Target, a glutaredoxin domain-containing protein from a viral metagenome: MNASASQFKKPASRDYTIYSISNCKYCVMAKEHLGSVSASSISVINCDKFVGSCRERDNFYNFMRQYTIVPYIHFPMIFKDGKFIGGLKELLERQAKSPTQAKSPKATPKSKKRI

Starting design, a 75-residue minibinder: GPNYSGVSISDYSDEEVAIYREAAEELLDSNLAKTPEDFADWYLFYRKLAGTDSAESKRLARLVYALGKRLLAEQ

Predicted structure:
Amino acid sequence: MNASASQFKKPASRDYTIYSISNCKYCVMAKEHLGSVSASSISVINCDKFVGSCRERDNFYNFMRQYTIVPYIHFPMIFKDGKFIGGLKELLERQAKSPTQAKSPKATPKSKKRI
Amino acid sequence: GPNYSGVSISDYSDEEVAIYREAAEELLDSNLAKTPEDFADWYLFYRKLAGTDSAESKRLARLVYALGKRLLAEQ
Repeated sequence: MNASASQFKKPASRDYTIYSISNCKYCVMAKEHLGSVSASSISVINCDKFVGSCRERDNFYNFMRQYTIVPYIHFPMIFKDGKFIGGLKELLERQAKSPTQAKSPKATPKSKKRI
Repeated sequence: GPNYSGVSISDYSDEEVAIYREAAEELLDSNLAKTPEDFADWYLFYRKLAGTDSAESKRLARLVYALGKRLLAEQ
């Protein structure tokens, strides 16, 4: 039985996909932001049932590694046209479209893709 | 499970505290962690996922526990 493979949805090939959990402040902010800039359809995938159990959590994050490429545990996980953008911070930086804001390494250790 | 009852944030460097407070805040704000134990569990899970699990990870999980506990109390 291949039910575990059928549980997980890959990012949509077009437009935004948001992987989200309930009661997640950053998830709400990301959905509101995308709704406000909105011409595109937005796919929301609720992940509550995957993050609460040891087995489902392992399976979910192993599945998502194929699409995030890097280890990434935080929510939201945001994709555009099937490509991983990151979380809320990365979404907001993309929308700001500030070419003079070279966010080159500063003294702060806030790498977007690692703890 | 692991016993975190003896942990003190003052045993860690200011740099470590700043880094892992940010990590704990992300766990709280995304609702991944709901108890102090959840913070340590998610941190250790990330280290396994990233292939960087070590004795250092266990030491830092205690910090993430303590920071998460403080954040929950501040709610």

The site combines a largely hydrophobic surface on the target (Ile21, Val51, Tyr61, Pro71, Ile73, Phe75) with polar neighbors such as Lys25, Arg57 and Arg65, and the C-terminal tail ending at Ile115. The binder meets it with helix 1, helix 2 and the loop between them. All structures and binding outcomes here are computed predictions, not laboratory measurements. Each variant mutates the working design, meaning the best binder so far, and is compared with it.

The first variant combines Ile19→Glu, Phe45→Leu and Ser54→Pro, a probable large impairment to predicted binding. Phe45, in helix 2, lies against the target's Arg57, Asp58, Tyr61 and Ile73, while the other two positions have no steady contact. The variant cannot be placed reliably on the target. Leucine covers less surface and proline can disturb helix 3, but these effects cannot be separated.

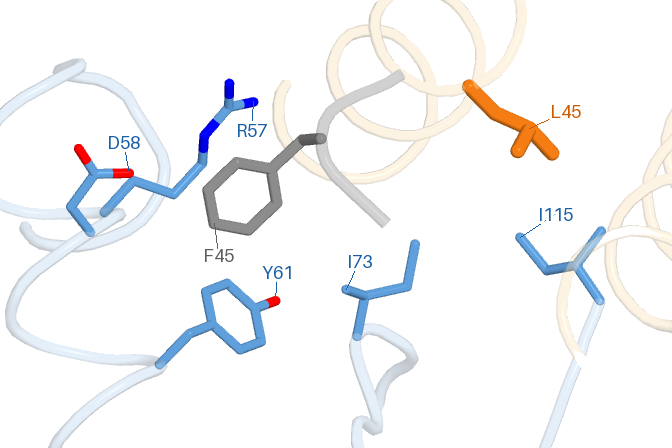
Phe45→Leu laid onto the earlier pose near target Arg57, Asp58, Tyr61 and Ile73, with old side chains gray, new ones orange and target residues blue. Dashes in these pictures mark polar contacts in a single prediction; the discussion ignores those that don't recur across predictions.

Ala23→Val, Leu27→Ile and Tyr46→Asn give what is likely a far poorer binder than the working design. In helix 1, Ala23 only grazes the target and Leu27 rests on its His74. Tyr46, in helix 2, covers the target's Pro71, Ile73 and Ile115 and hydrogen-bonds to the Ile115 backbone. No dependable pose emerges, perhaps because a small polar asparagine cannot cover that hydrophobic patch.

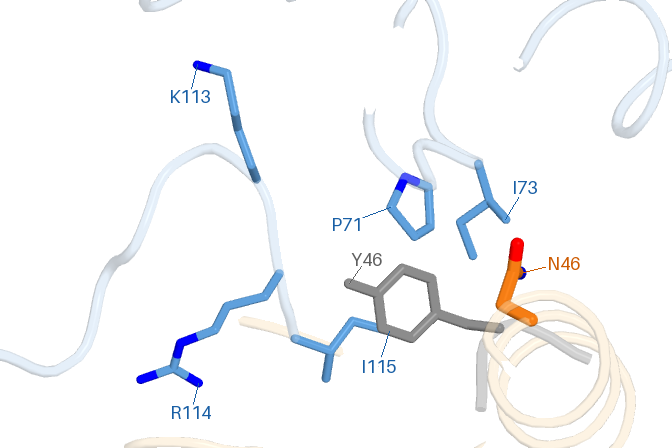
Tyr46→Asn laid onto the earlier pose near target Pro71, Ile73 and Ile115.

With Ile19→Glu and Glu26→Met, predicted binding holds about level. Position 19 stays clear of the target. Methionine gives up the glutamate's hydrogen bond to the target's His74 but still lies against that ring, and binder Leu27 gains contact with the target's Ile115. The hydrogen bond seems dispensable, though the working design stays as it was.

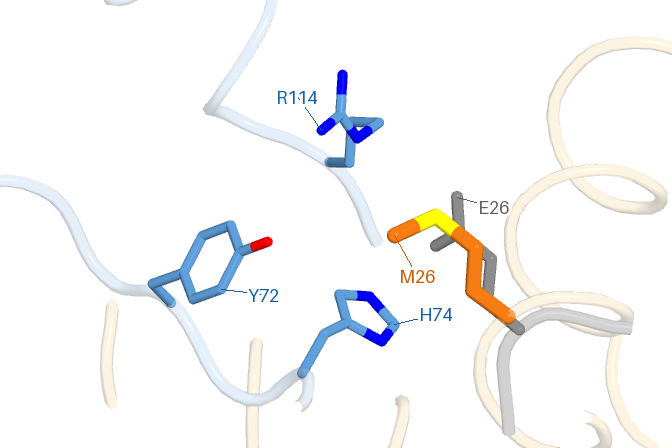
Glu26→Met beside target Tyr72, His74 and Arg114.

Against the working design, the variant with Glu26→Thr, Phe45→Trp and Tyr46→Ile ranks far lower for predicted binding. It alters the contact with the target's His74 and both aromatics flanking its Ile73, and its placement is uncertain. Tryptophan may crowd the interface, while isoleucine lacks tyrosine's reach and hydroxyl.

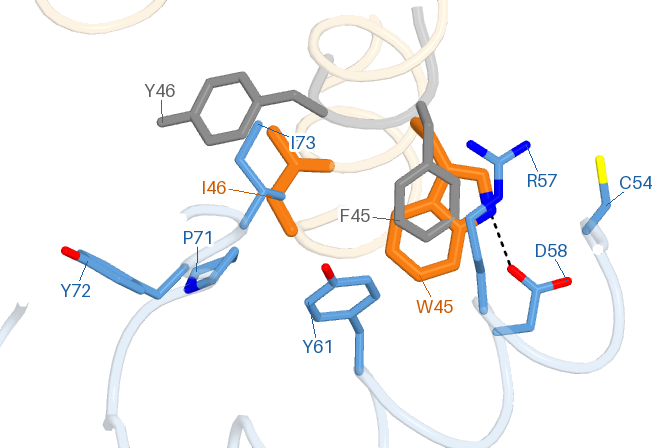
Phe45→Trp and Tyr46→Ile near target Arg57, Tyr61, Pro71 and Ile73.

Grafting Arg47→His onto the working design improves its predicted grip. Neither residue at this helix 2 position steadily touches the target, so direct contacts do not explain the gain. Elsewhere, binder Ile19 and Leu27 pick up the target's Lys113 and Ile115 respectively, and Glu26 loses its hydrogen bond to target His74. His47 is carried forward.

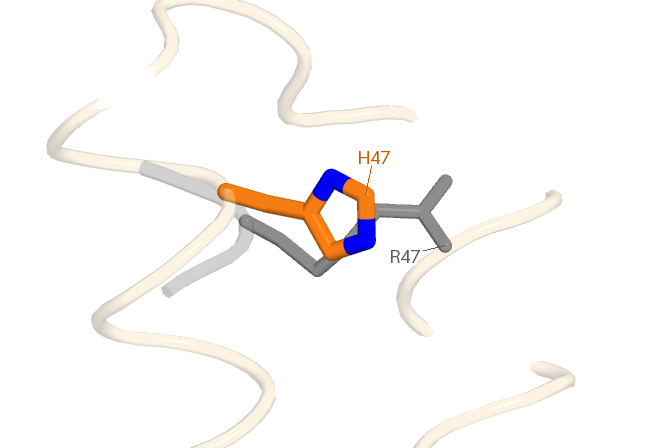
Arg47→His, with no target residue close enough to be drawn.

In the presence of Phe45→Leu alone, predicted binding appears greatly diminished. The ring that spanned the target's Arg57, Asp58, Tyr61 and Ile73 is gone, and the complex no longer has a trustworthy arrangement. In this background, the smaller leucine apparently cannot stand in for it.

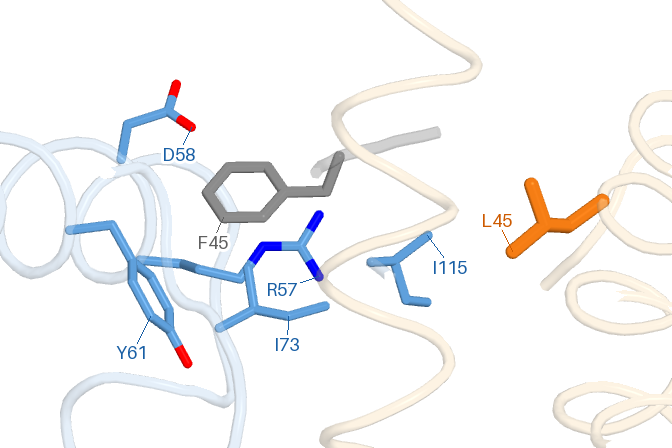
Phe45→Leu laid onto the earlier pose near target Arg57, Asp58, Tyr61 and Ile73.

Leu27→Ala, Leu32→His and Tyr43→Phe together are a probable large impairment in the prediction. Leu27 and helix 2's Tyr43 both touch the target's Ile115, and the loop residue Leu32 nestles against its Ile21 and Phe75. The variant finds no secure placement. Shortening Leu27 and putting a polar ring on a greasy patch are both plausible causes.

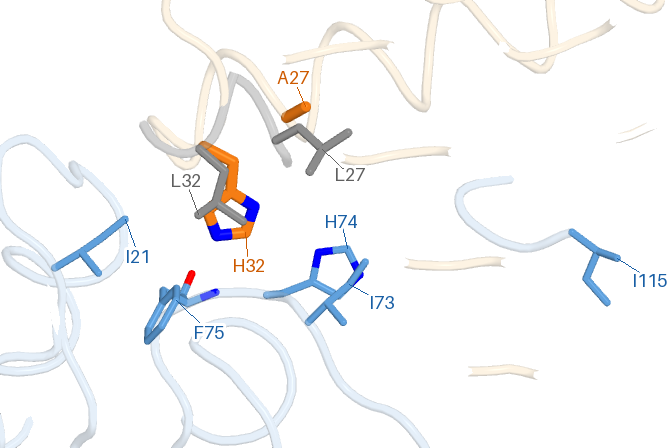
Leu32→His and Leu27→Ala near target Ile21, His74, Phe75 and Ile115.

Asp29→Glu, Leu32→Tyr and Lys48→Tyr likely make a much poorer binder. At position 29 in helix 1, the longer glutamate keeps the backbone hydrogen bond with the target's Lys25 but loses the salt bridge to it and the hydrogen bond to target Tyr26. Tyr32 touches the target's Ile21 and Val51 rather than Ile21 and Phe75. Tyr48, in helix 2, forfeits lysine's salt bridge with target Asp58, and binder Asn31 loses its hydrogen bond to the target's Ser22 backbone. These polar losses may add up to the decline.

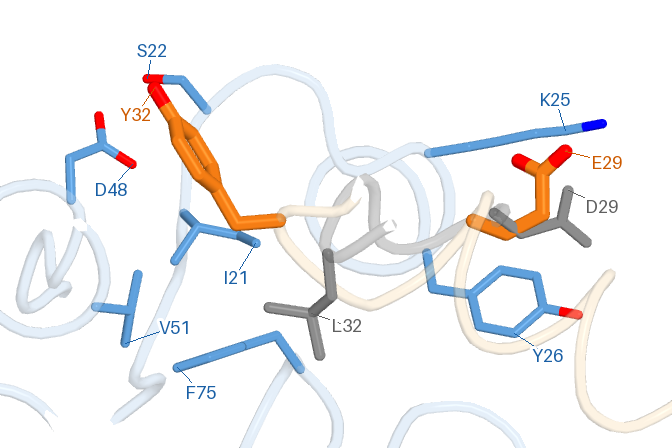
Leu32→Tyr and Asp29→Glu near target Ile21, Lys25, Tyr26, Val51 and Phe75.

With Ile19→Glu and Glu26→Met, now alongside His47, predicted binding holds roughly steady. Glu19 loses isoleucine's contact with the target's Lys113 and only brushes Arg114. Met26 gives up a salt bridge with target Arg114 but lies against His74 and Lys112. These tail contacts seem interchangeable, and neither mutation is adopted here.

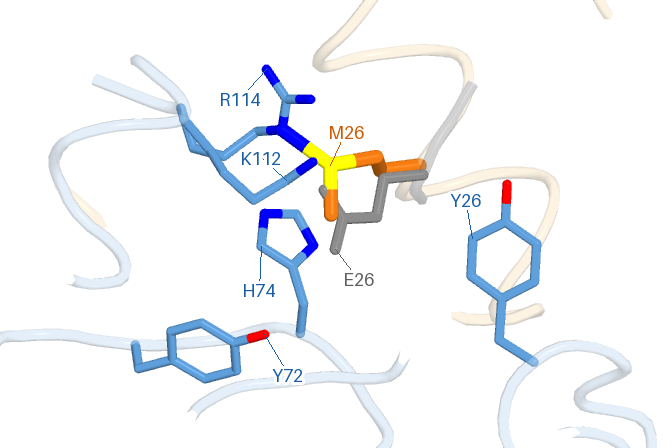
Glu26→Met among target His74, Lys112 and Arg114.

Compared with the working design, the Ala50→Gly variant ranks lower for predicted binding. Alanine's methyl group, in helix 2, sits on the target's Pro71, whereas glycine hardly reaches Pro71 or Arg65. Binder Tyr20 gains target Arg114 as Ile19 loses Lys113. The cost probably reflects the missing methyl, glycine's weaker helix preference, or both.

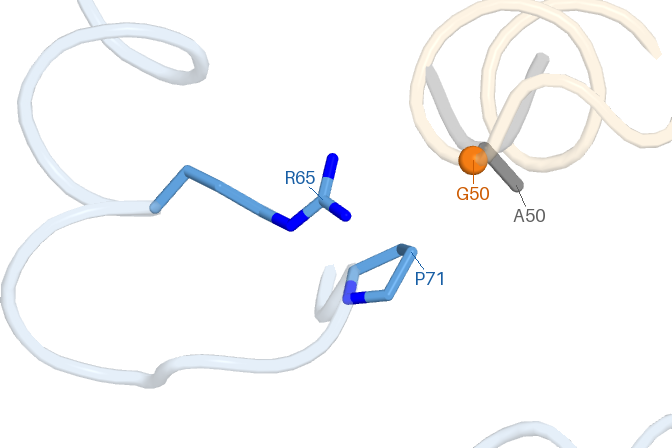
Ala50→Gly beside target Arg65 and Pro71.

Adding Glu26→Arg and Asn31→Glu greatly loosens the predicted grip. Glu26 pairs with the target's Arg114, and Asn31, in the loop, hydrogen-bonds to the backbone of target Ser22 and Asn23. No reliable pose remains. Arginine may be repelled by the basic tail, and glutamate cannot donate hydrogen bonds as asparagine's amide does.

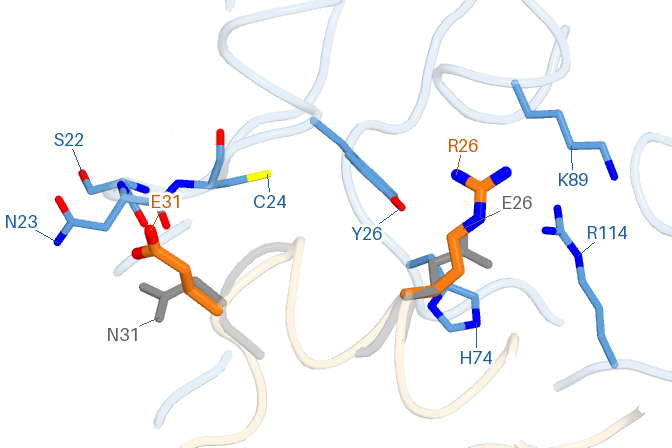
Glu26→Arg and Asn31→Glu laid onto the earlier pose near target Ser22, Asn23, His74 and Arg114.

With Leu49→Lys, modelled binding appears sharply diminished. Leu49, in helix 2, fits against the target's Tyr61 and Pro71 while its backbone hydrogen-bonds to Arg65. This single mutation leaves the docking unresolved, probably because it puts a positive charge on a hydrophobic patch next to an arginine.

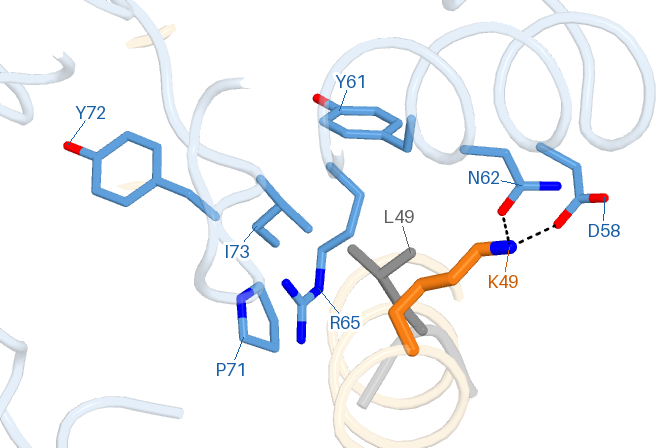
Leu49→Lys near target Tyr61, Arg65 and Pro71.

Glu26→Met with Tyr43→Ile is a probable improvement in predicted binding. Met26 keeps the contact with target His74 without the salt bridge to Arg114, and Ile43 only skims the target's Ile115, where tyrosine rested. Binder Ile19 and Tyr20 now meet Ile115 in place of Leu27, and Glu22 meets target Arg114. Binder Asn31 loses its hydrogen bond to target Ser22, and Asp41 its salt bridge with target Arg57. The smaller residue at 43 may let the tail settle against helix 1, though neither mutation is tested alone. Both are carried forward.

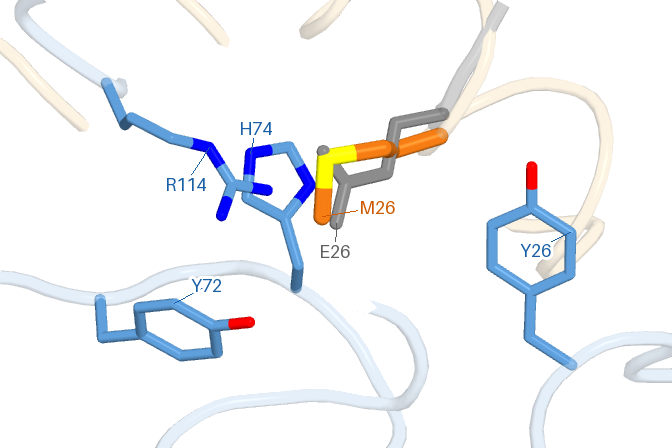
Glu26→Met near target Tyr26, His74 and Arg114.

Leu27→Met, Tyr46→Lys and Ala50→Leu likely yield a poorer binder than the working design. Met27 and Leu50 keep their predecessors' contacts with target His74 and Pro71 respectively. Lys46 still lies along the target's Pro71 and Ile73 and hydrogen-bonds to the Pro71 backbone, but no longer reaches Ile115. Binder Leu49 also shifts from target Tyr61 toward Pro71. Reduced hydrophobic coverage may outweigh the new bond.

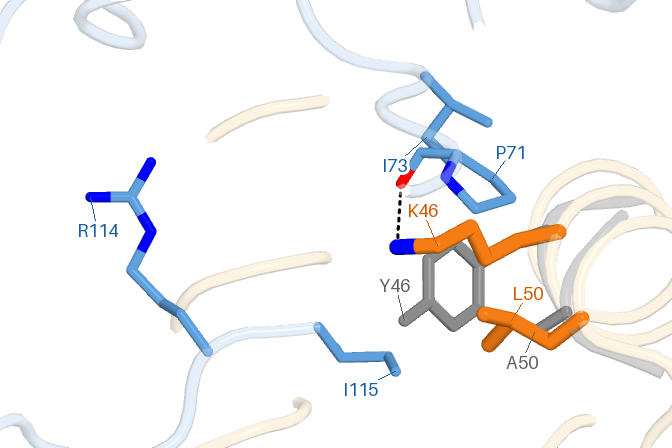
Tyr46→Lys and Ala50→Leu near target Pro71, Ile73 and Ile115.

Predicted binding with Ile19→Tyr and Phe45→Asn worsens greatly. Ile19 now touches the target's Lys113 and Ile115, and Phe45 still spans Arg57, Asp58, Tyr61 and Ile73. The variant has no well-defined pose. Polar asparagine is the likelier cause, as it suits Tyr61 and Ile73 poorly, but a bulky Tyr19 could contribute.

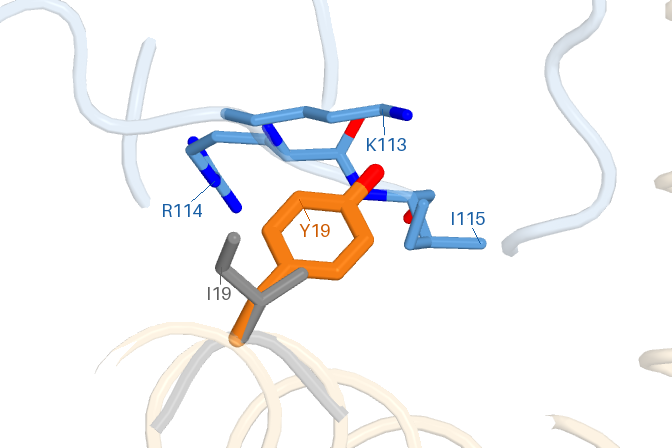
Ile19→Tyr laid onto the earlier pose near target Lys113, Arg114 and Ile115.

Set against the working design, the variant with Asp29→Asn and Leu32→Arg ranks far lower for predicted binding, and it adopts a different pose. Asn29 keeps none of aspartate's contacts with target Lys25 and Tyr26. Arg32 leaves the target's Ile21, Val51 and Phe75 and only grazes its Ile69 and Lys83. A charged residue is probably hard to bury where leucine sat.

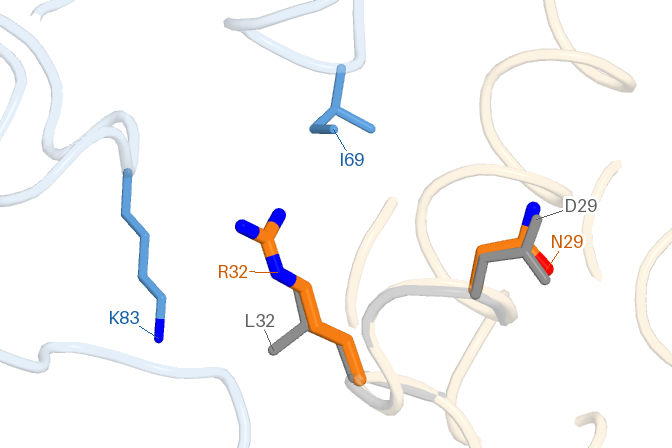
Leu32→Arg and Asp29→Asn, with the old binder laid onto the new pose, near target Ile69 and Lys83.

Grafting Ile19→Glu, Phe45→Leu and Arg70→Glu onto the working design improves its predicted grip. Glu19 retains just a slight touch on target Lys113, Leu45 keeps only target Tyr61, and position 70 in helix 3 stays out of contact. Binder Asn31 gains a hydrogen bond to the target's Asn23 backbone, Tyr46 gains target Arg114 and Leu49 gains target Pro71. Several contacts lapse, including the backbone bond between binder Asp29 and target Lys25. The contacts do not explain why Leu45 is now tolerated. Added negative charge may suit this basic target, or Met26 and Ile43 may have changed the context. All three mutations are kept, with none individually credited.

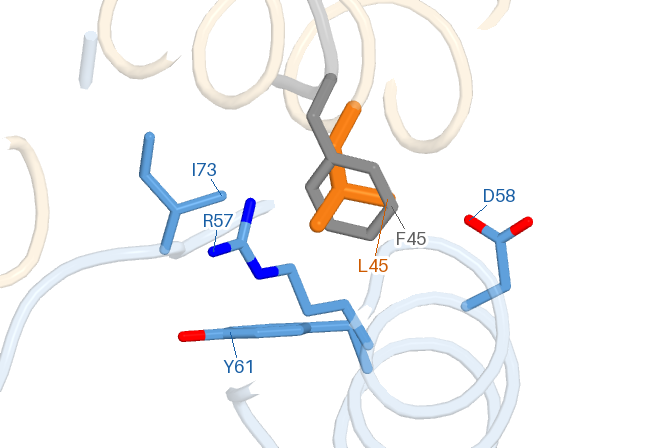
Phe45→Leu near target Arg57, Asp58, Tyr61 and Ile73.

That variant is the best overall, with a confidently modelled interface and far better predicted binding than the start. It carries Ile19→Glu, Glu26→Met, Tyr43→Ile, Phe45→Leu, Arg47→His and Arg70→Glu.

Final design: GPNYSGVSISDYSDEEVAEYREAAEMLLDSNLAKTPEDFADWILLYHKLAGTDSAESKRLARLVYALGKELLAEQ

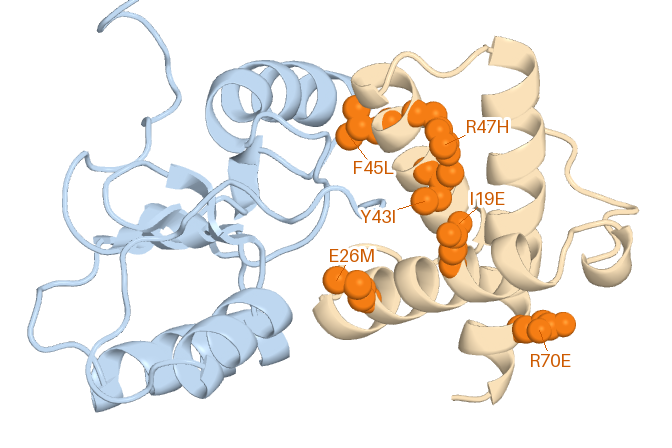
The final complex, with the target pale blue, the binder pale orange and side chains that differ from the start as orange spheres.

The predictions favor a binder that covers the target's hydrophobic surface with Leu32 against Ile21, Val51 and Phe75, Trp42 (never varied) against Val51, Arg57, Tyr61 and Ile73, and Tyr46 across Pro71, Ile73 and the tail. Binder Leu49 and Ala50 supply nonpolar contact around target Tyr61 and Pro71, the two preferences best supported by single mutations. Position 45 appears to need a hydrophobic side chain, with leucine sufficing only in the final context. In helix 1, Met26 and Leu27 suit the target's His74, and Tyr20 and Ala23 meet its Ile115.

At the polar rim, the predictions favor keeping binder Asp29 by target Lys25 and Tyr26, Asn31 by the target's Asn23 backbone, and Lys48 opposite target Asp58, although these were changed only in combination. They disfavor lysine at 49 and glycine at 50 and, less certainly, polar or bulky residues at 32, loss of the tyrosine at 46, and arginine at 26. Positions away from the interface also deserve attention, since replacing arginine at 47 or 70 accompanies better predicted binding.